Engineer: The target is a replication initiator A N-terminal domain-containing protein from Eubacterium, possibly just one domain of it: MLFDYFYGVEAEQYNFIRLPKLLMTQKEYCDISLESKLLYGLLLDRMSSSGKNKWVDEEERVYVIFPLTEIQKMMGVSKKKAMADLSELEEHGLIVRKHRGYRLPDVIYLMNLVA

The starting design is an 88-residue minibinder: QKLKKTKTKSSPNFTKIIFEFEDMSKSEFMKEAAAEIEELLKKSKEDWVWVKIDVDGDDMQIKIMVYDEDGKPIIVVLERKSKKKKKR

Modelled complex:
Amino acid sequence: MLFDYFYGVEAEQYNFIRLPKLLMTQKEYCDISLESKLLYGLLLDRMSSSGKNKWVDEEERVYVIFPLTEIQKMMGVSKKKAMADLSELEEHGLIVRKHRGYRLPDVIYLMNLVA
Amino acid sequence: QKLKKTKTKSSPNFTKIIFEFEDMSKSEFMKEAAAEIEELLKKSKEDWVWVKIDVDGDDMQIKIMVYDEDGKPIIVVLERKSKKKKKR
């Protein structure tokens, strides 16, 4: 048997990103805005889909580079709002940012959620 | 004050629920969407939530896909619509 066609529901999943349900339901994350939780999902998606880039540091930790302009476009938010969302995630320990120098995008490490 | 409309479409293959929000700021929409998503996820048994974000100018959609106990997809669409002007 050769490959089969994509059917409606299956095709829908390829257009979706994934969020941990715990991020949406657990009380310890209730103070995080929905907008910031969605941003975390976009960061996860970028991390998982960038296999050719192999963003891995010298300690084998995976990171992403996600320019503010792309965040603004994908989420439909201002630069100020995108920065606030990133800060909210960092304040809650969901990401760690490493500065690389003037005019370079930060390196973003996503922290693995504990169930 | 704020317009919230709910439409439900069900078939043997999936259920689709559409929440349309009109005449509200993006901030207000996000708060309402968060409340609806939280209620939806109380019923879910999955560890992951499938989400899609679509932005088209001032319009925004958030789609959530979950599965009922029989494995049938439930697609929830939360739409923020720009204020519409009636033509003369």

Where do they meet?

Analyst: Binder strand 3 pairs with the target strand around Ile17 and Leu19, while binder helix 1 covers target Met24 and Leu34. All structures and binding effects here are computed predictions, not measurements.

Engineer: Take A34E and W50L. Binder Ala34, in the helix, touches target Leu34, and Trp50, in strand 3, lies against target Phe16 and Arg18.

Analyst: Predicted affinity is about the same, so neither is kept. Both replacements retain those contacts, suggesting that position 50 does not need a large ring.

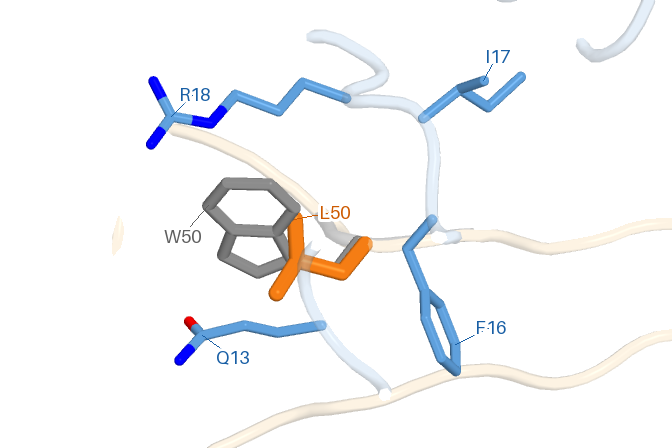
W50L near target Phe16 and Arg18, with the old side chain gray, the new one orange and target residues blue. In every panel, a dashed line is a polar contact in that particular model; some don't hold up in repeat predictions, and the text doesn't count them.

Engineer: What about W50G, Y67F and P73E? Further across the binder's sheet, Tyr67 hydrogen-bonds to target Gln13 and Pro73 touches target Val9.

Analyst: This mutant comes out ahead in the prediction and becomes the best design so far. The new residues only graze the target, but binder Val51 and Ile53 gain contacts with target Ile17 and Met75, and binder Lys16 pairs with target Glu12. Less bulk may let the sheet settle differently, though no single mutation can be credited.

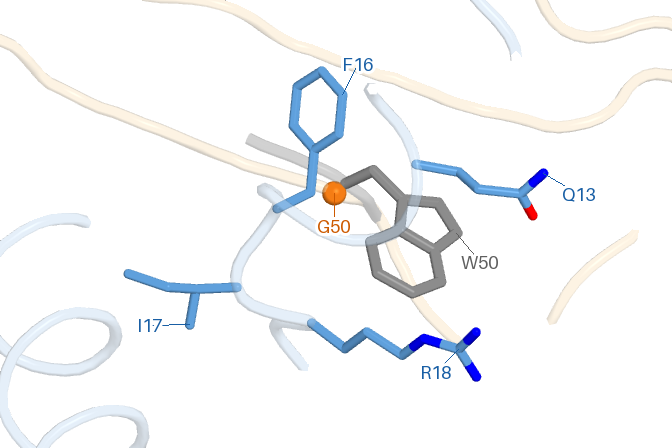
W50G beside target Phe16, Ile17 and Arg18.

Engineer: Next come I37W, K52Q and E73L. The helix's Ile37 touches target Leu34, strand 3's Lys52 rests on target Asn15 and Phe16, and binder Glu73 skims target Val9 and Gln13.

Analyst: The prediction is level, and none is retained. Trp37 adds target Leu19, Met24 and Leu38, Gln52 hydrogen-bonds to target Asn15's backbone, and Leu73 meets target Gln13. More contact need not raise predicted affinity.

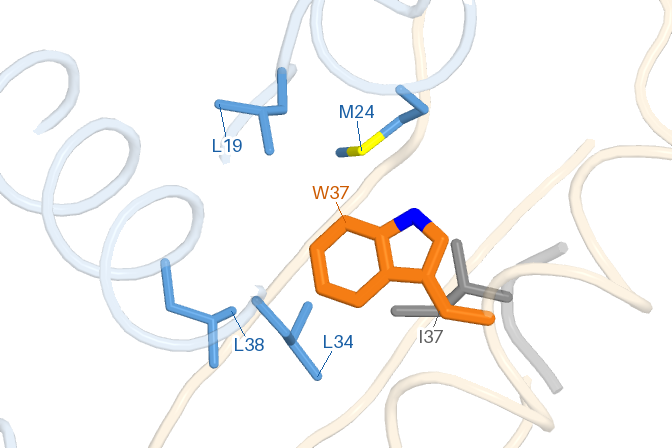
I37W among target Leu19, Met24, Leu34 and Leu38.

Engineer: And I37K with K52A, at two of those same positions?

Analyst: They are predicted to weaken binding greatly and are dropped. No reliable pose emerges. A charge beside the hydrophobic patch around target Leu34 could be costly, as could shortening binder Lys52.

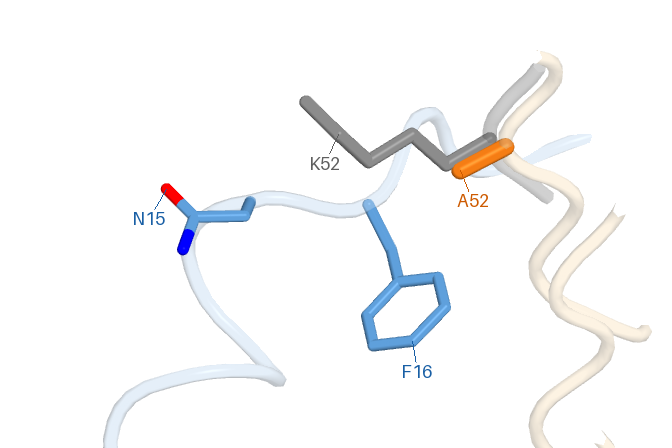
K52A overlaid on the earlier pose, near target Asn15 and Phe16.

Engineer: How about N13T, K26E and D47W? In the binder's loops, Asn13 has no lasting contact and Asp47 makes a backbone hydrogen bond with target Lys21. The helix's Lys26 pairs with target Glu35 and hydrogen-bonds to the target backbone at Met75 and Gly76.

Analyst: This is a poorer predicted binder, so it is set aside. Trp47 keeps the backbone bond and adds target Pro20, while Thr13 stays clear. Glu26 finds target Lys81 but loses its backbone bonds and sits near the like charge of target Glu35, a plausible cause.

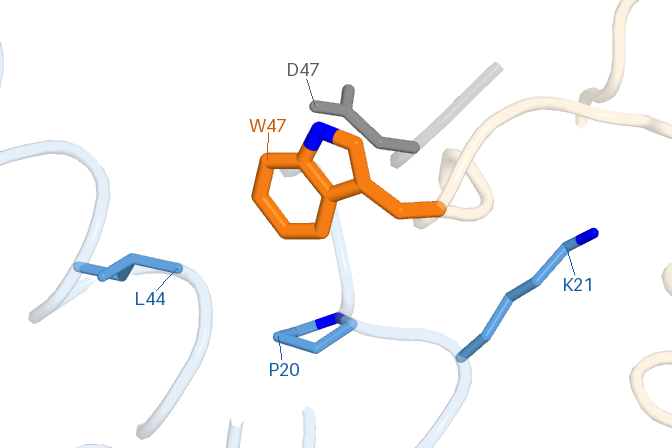
D47W near target Pro20 and Lys21, with the old binder overlaid on the new pose.

Engineer: Consider A33V and A34E in the helix. Ala33 only brushes target Leu34, while Ala34 rests against it.

Analyst: Predicted affinity is higher, making this the best design so far. Both new side chains contact target Leu34. Valine's added hydrophobic bulk may be the reason, since A34E appeared in a neutral mutant earlier, but neither is isolated.

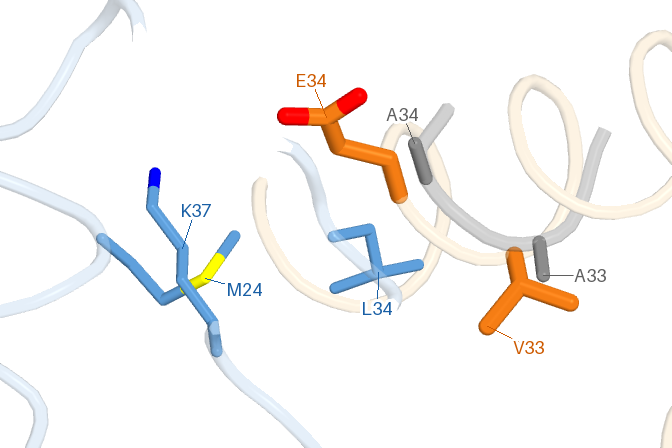
A33V and A34E beside target Met24, Leu34 and Lys37.

Engineer: What of S11T, K16L and K63V in the sheet? Ser11 has no steady partner, Lys16 pairs with target Glu12, and Lys63 lies on target Phe16.

Analyst: Predicted binding hardly moves, and none is kept. Thr11 stays free, Val63 retains target Phe16, and Leu16 exchanges a salt bridge for contact with target Phe6, perhaps an even trade.

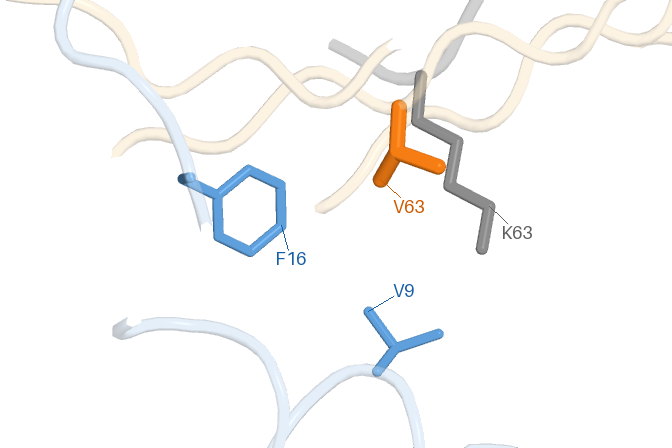
K63V near target Val9 and Phe16.

Engineer: And F14G, M24I and G50L? Binder Phe14, in strand 2, touches target Val9, binder Met24 sits free in a loop, and Gly50 grazes target Phe16 and Ile17.

Analyst: The prediction is about even, so the design stands. Gly14 loses its contact, Ile24 makes none, and Leu50 meets target Phe16. Loss and gain may cancel, or both may matter little.

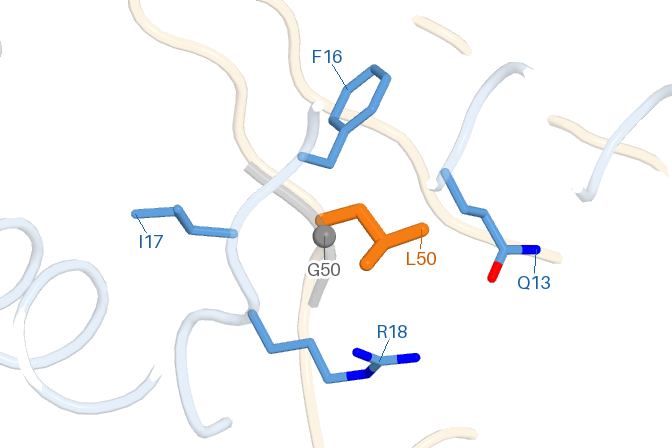
G50L beside target Phe16, Ile17 and Arg18.

Engineer: Suppose F14G comes instead with G50R and K52D, replacing the lysine on target Asn15 and Phe16.

Analyst: Predicted affinity is again similar, and nothing carries forward. Arg50 and Asp52 both touch target Phe16, with Arg50 near the like charge of target Arg18. This face of the strand seems to accept varied chemistry.

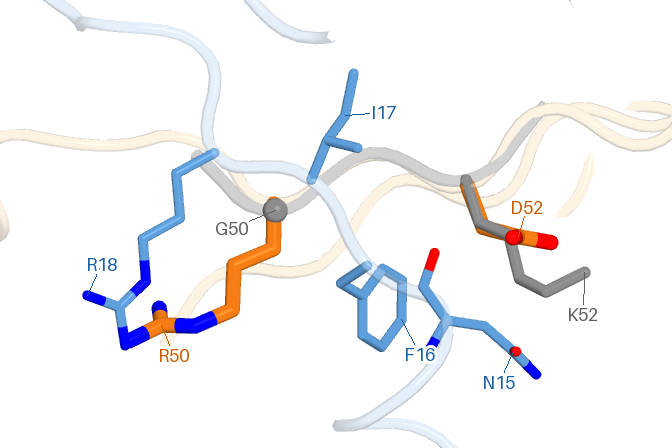
G50R and K52D near target Asn15, Phe16 and Arg18.

Engineer: Now F14E, L41K and M60F. Phe14 touches target Val9, the helix's Leu41 lies against target Lys21 and Met24, and strand 4's Met60 brushes target Met75.

Analyst: This mutant comes out far behind in the prediction and is discarded. Its placement is uncertain, so contacts cannot explain why. Putting a charge where leucine covered target Met24 is one suspect.

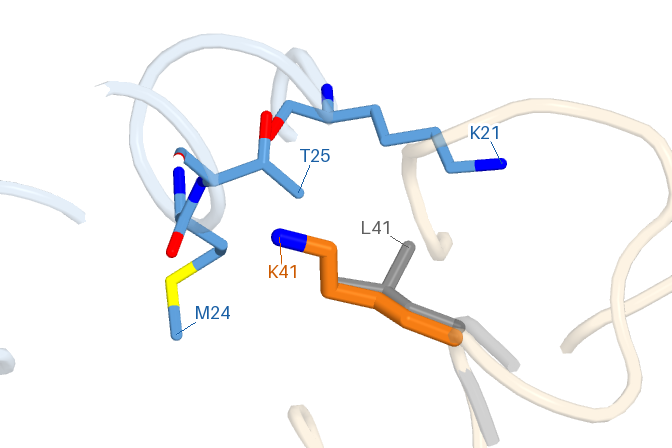
L41K overlaid on the earlier pose, near target Lys21, Met24 and Thr25.

Engineer: What do K26R, K52H and K63V do? Lys26 engages target Glu35 and Gly76, Lys52 touches target Asn15 and Phe16, and Lys63 shares that Phe16.

Analyst: Together they are predicted to strengthen binding, giving the best design so far. Arg26 keeps the salt bridge and hydrogen-bonds to the target backbone at both Met75 and Gly76. His52 bonds to target Asn15's backbone, and both it and Val63 add target Tyr14. Binder Lys9 and Lys16 also pair with target Glu10. Arginine's multiple hydrogen-bond donors and histidine's ring may both help.

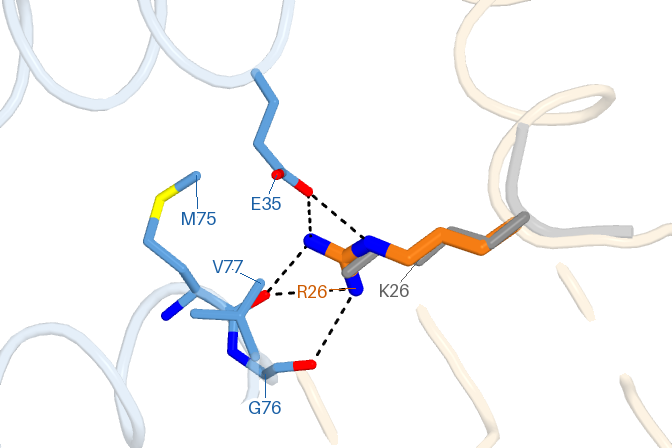
K26R beside target Glu35, Met75 and Gly76.

Engineer: Next are E34H, V51Q and I75D. Binder Glu34 touches target Leu34. Strand 3's Val51 pairs backbones with target Ile17 and contacts target Leu19 and Leu38, while strand 5's Ile75 lies on target Glu10 and Ala11.

Analyst: Predicted affinity is far lower, and all are dropped. With no dependable pose, the reasons are tentative: Gln51 would put a polar group among leucines, and Asp75 a negative charge beside target Glu10.

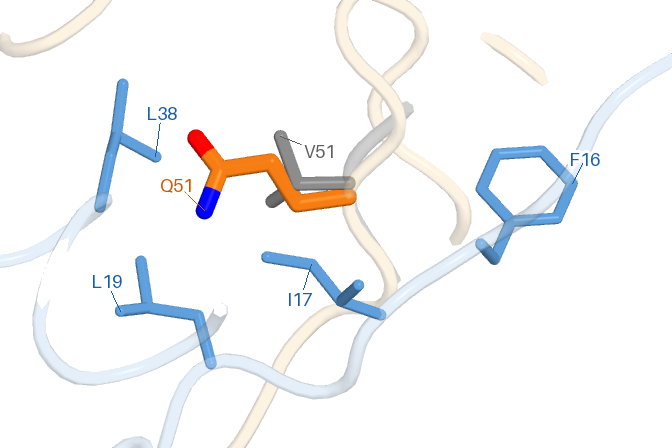
V51Q overlaid on the earlier pose, near target Ile17, Leu19 and Leu38.

Engineer: How do K16L, E34R and E46N fare? Lys16 engages target Glu10 and Tyr14, Glu34 touches target Leu34, and binder Glu46, in a loop, skims target Lys21.

Analyst: They leave the prediction about level and are not kept. Leu16 touches target Glu10 without the polar bonds, and Asn46 remains marginal. Arg34 hydrogen-bonds to the target backbone at Cys30 and Ile32, but repulsion from target Lys37 may offset that.

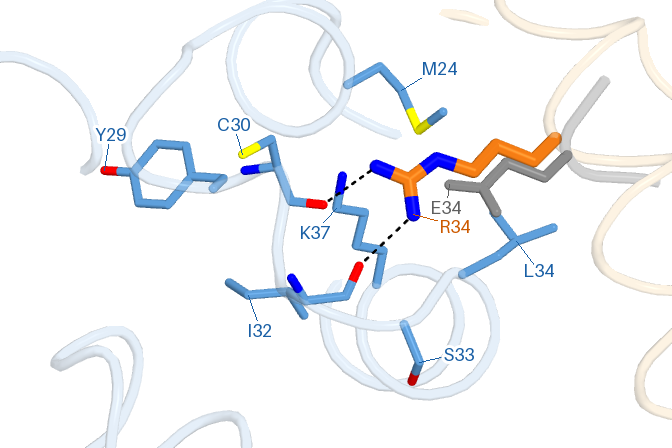
E34R near target Cys30, Ile32, Leu34 and Lys37.

Engineer: And K9I, W48Y and H52Y in the sheet? Lys9 pairs with target Glu10, Trp48 rests on target Arg18, and His52 spans target Tyr14 to Phe16.

Analyst: This is a comparable predicted binder, so the design stays. Both tyrosines preserve the packing, as expected of ring-for-ring swaps. Ile9 loses the salt bridge and Tyr52 the bond to target Asn15, suggesting neither interaction is essential.

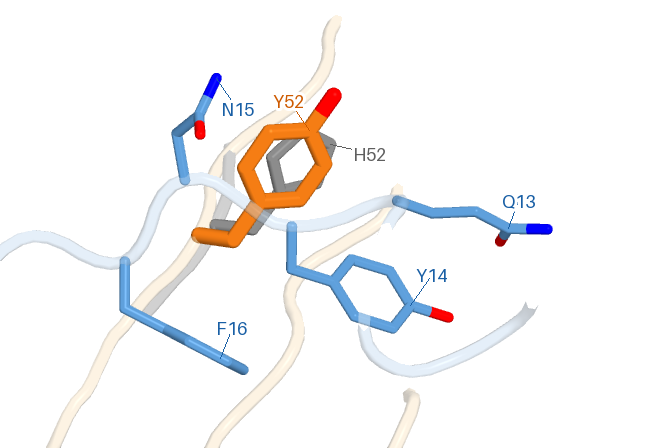
H52Y beside target Tyr14, Asn15 and Phe16.

Engineer: What about K16F and E73R? Lys16 bonds with target Glu10 and Tyr14, while Glu73 just reaches target Ala11.

Analyst: Predicted binding is much the same, and neither is adopted. Binder Phe16 lies against target Tyr7 and Glu10, perhaps making up for the lost polar bonds. Arg73 stays peripheral.

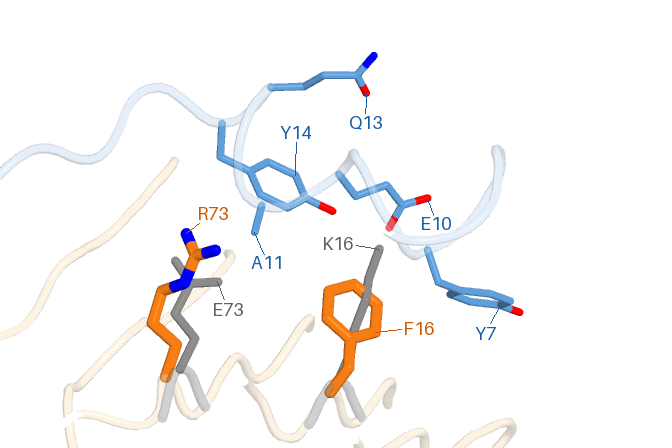
K16F and E73R near target Tyr7, Glu10 and Ala11.

Engineer: Take I37W, I64V and E73S. Ile37 touches target Met24 and Leu34, strand 4's Ile64 grazes target Phe16, and Glu73 skims target Ala11.

Analyst: The mutant comes out behind in the prediction and is dropped. Trp37 again spreads across the hydrophobic patch, but binder Met30, Glu34 and Val49 each lose a contact there, and Val64 and Ser73 touch nothing steadily. Crowding is possible, though I37W was tolerated in different company.

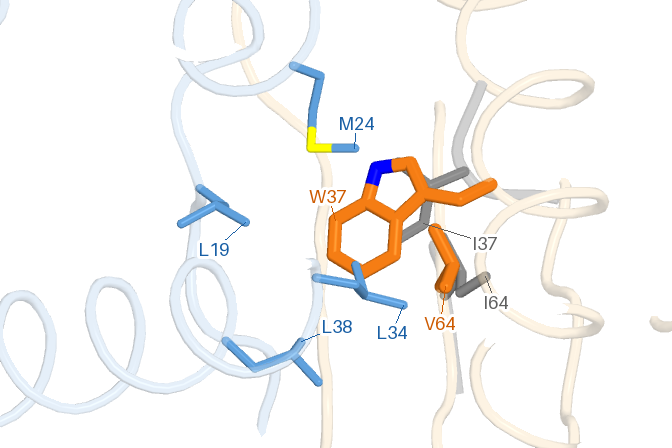
I37W and I64V with target Leu19, Met24, Leu34 and Leu38.

Engineer: What happens with P12V, R26Y and E38D? Binder Pro12, in a loop, brushes target Tyr7, and the helix's Glu38 brushes target Met24. Arg26 holds target Glu35, Met75 and Gly76.

Analyst: Predicted affinity holds steady, and none is kept. Val12 loses touch and Asp38 stays marginal. Tyr26 lacks the salt bridge but still hydrogen-bonds to target Met75's backbone and adds target Val77, which may compensate.

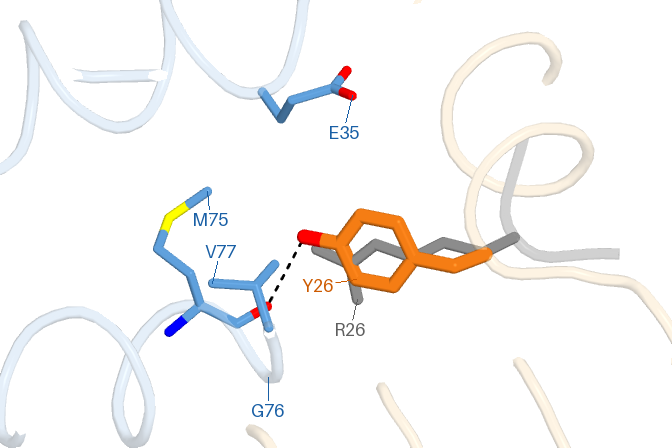
R26Y near target Glu35, Met75 and Val77.

Engineer: And R26I, at that same arginine, with Q61R and I64Y? In strand 4, Gln61 and Ile64 lightly touch target Tyr14 and Phe16, respectively.

Analyst: This is a far poorer predicted binder and is discarded. Ile26 merely grazes target Gly76, Arg61 has no steady partner, and Tyr64 skims target Phe16, Leu34 and Leu38. Isoleucine's side chain cannot donate the hydrogen bonds that lysine, arginine and tyrosine offer, a likely cost, though the other mutations may contribute.

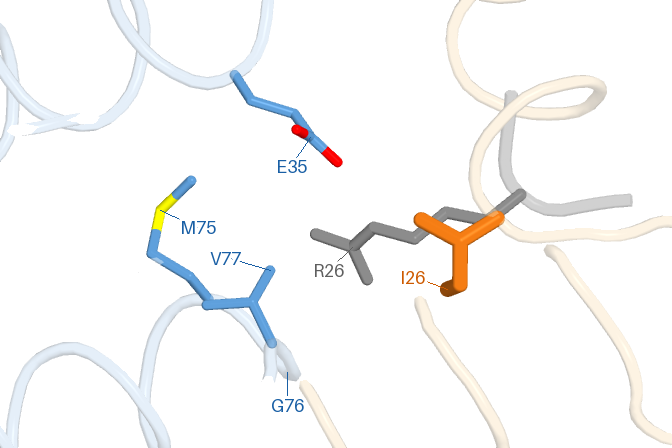
R26I beside target Glu35, Met75 and Gly76.

Engineer: How about P12D, E73K and V77S? Binder Pro12, Glu73 and Val77 only brush target Tyr7, Ala11 and Tyr14, respectively.

Analyst: The prediction is essentially unchanged, so they are not retained. None of the replacements makes a lasting contact, suggesting these fringe positions contribute little.

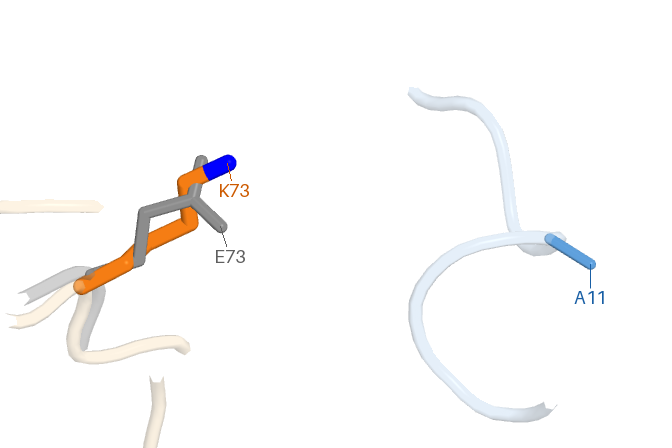
E73K near target Ala11.

Engineer: Which design is best overall?

Analyst: The one carrying K26R, A33V, A34E, W50G, K52H, K63V, Y67F and P73E. It is a far better predicted binder than the start, with a confidently modelled interface: QKLKKTKTKSSPNFTKIIFEFEDMSRSEFMKEVEAEIEELLKKSKEDWVGVHIDVDGDDMQIVIMVFDEDGKEIIVVLERKSKKKKKR

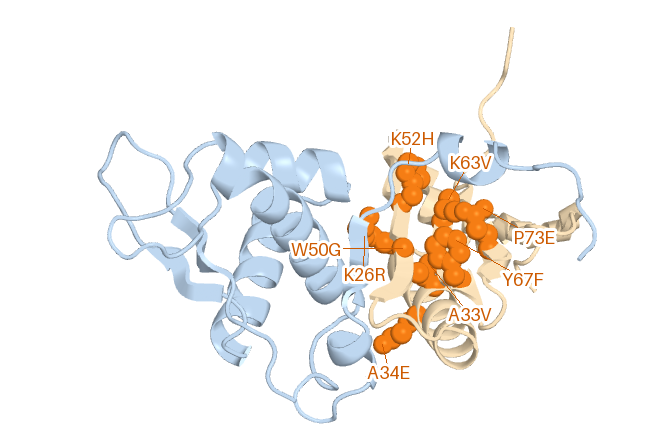
The final complex, with the target pale blue, the binder pale orange and side chains that differ from the start as orange spheres.

Engineer: So what does this target want from a binder?

Analyst: The predictions favor a strand whose Val49 and Val51 pair backbones with target Leu19 and Ile17. Alongside it, hydrophobic binder residues Met30, Val33, Ile37, Leu41, Val51 and Ile53 cover target Leu19, Met24, Leu34 and Leu38. They also favor a hydrogen-bond donor such as arginine at binder position 26, reaching the target backbone around Met75. Binder His52 and Val63 suit target Tyr14 and Phe16, while position 50 needs no side chain and the salt bridges to target Glu10 appear replaceable.

They argue against lysine at binder positions 37 and 41, glutamine at 51, aspartate at 75, and glutamate or isoleucine at 26. Each came with other mutations, so these warnings remain inferences.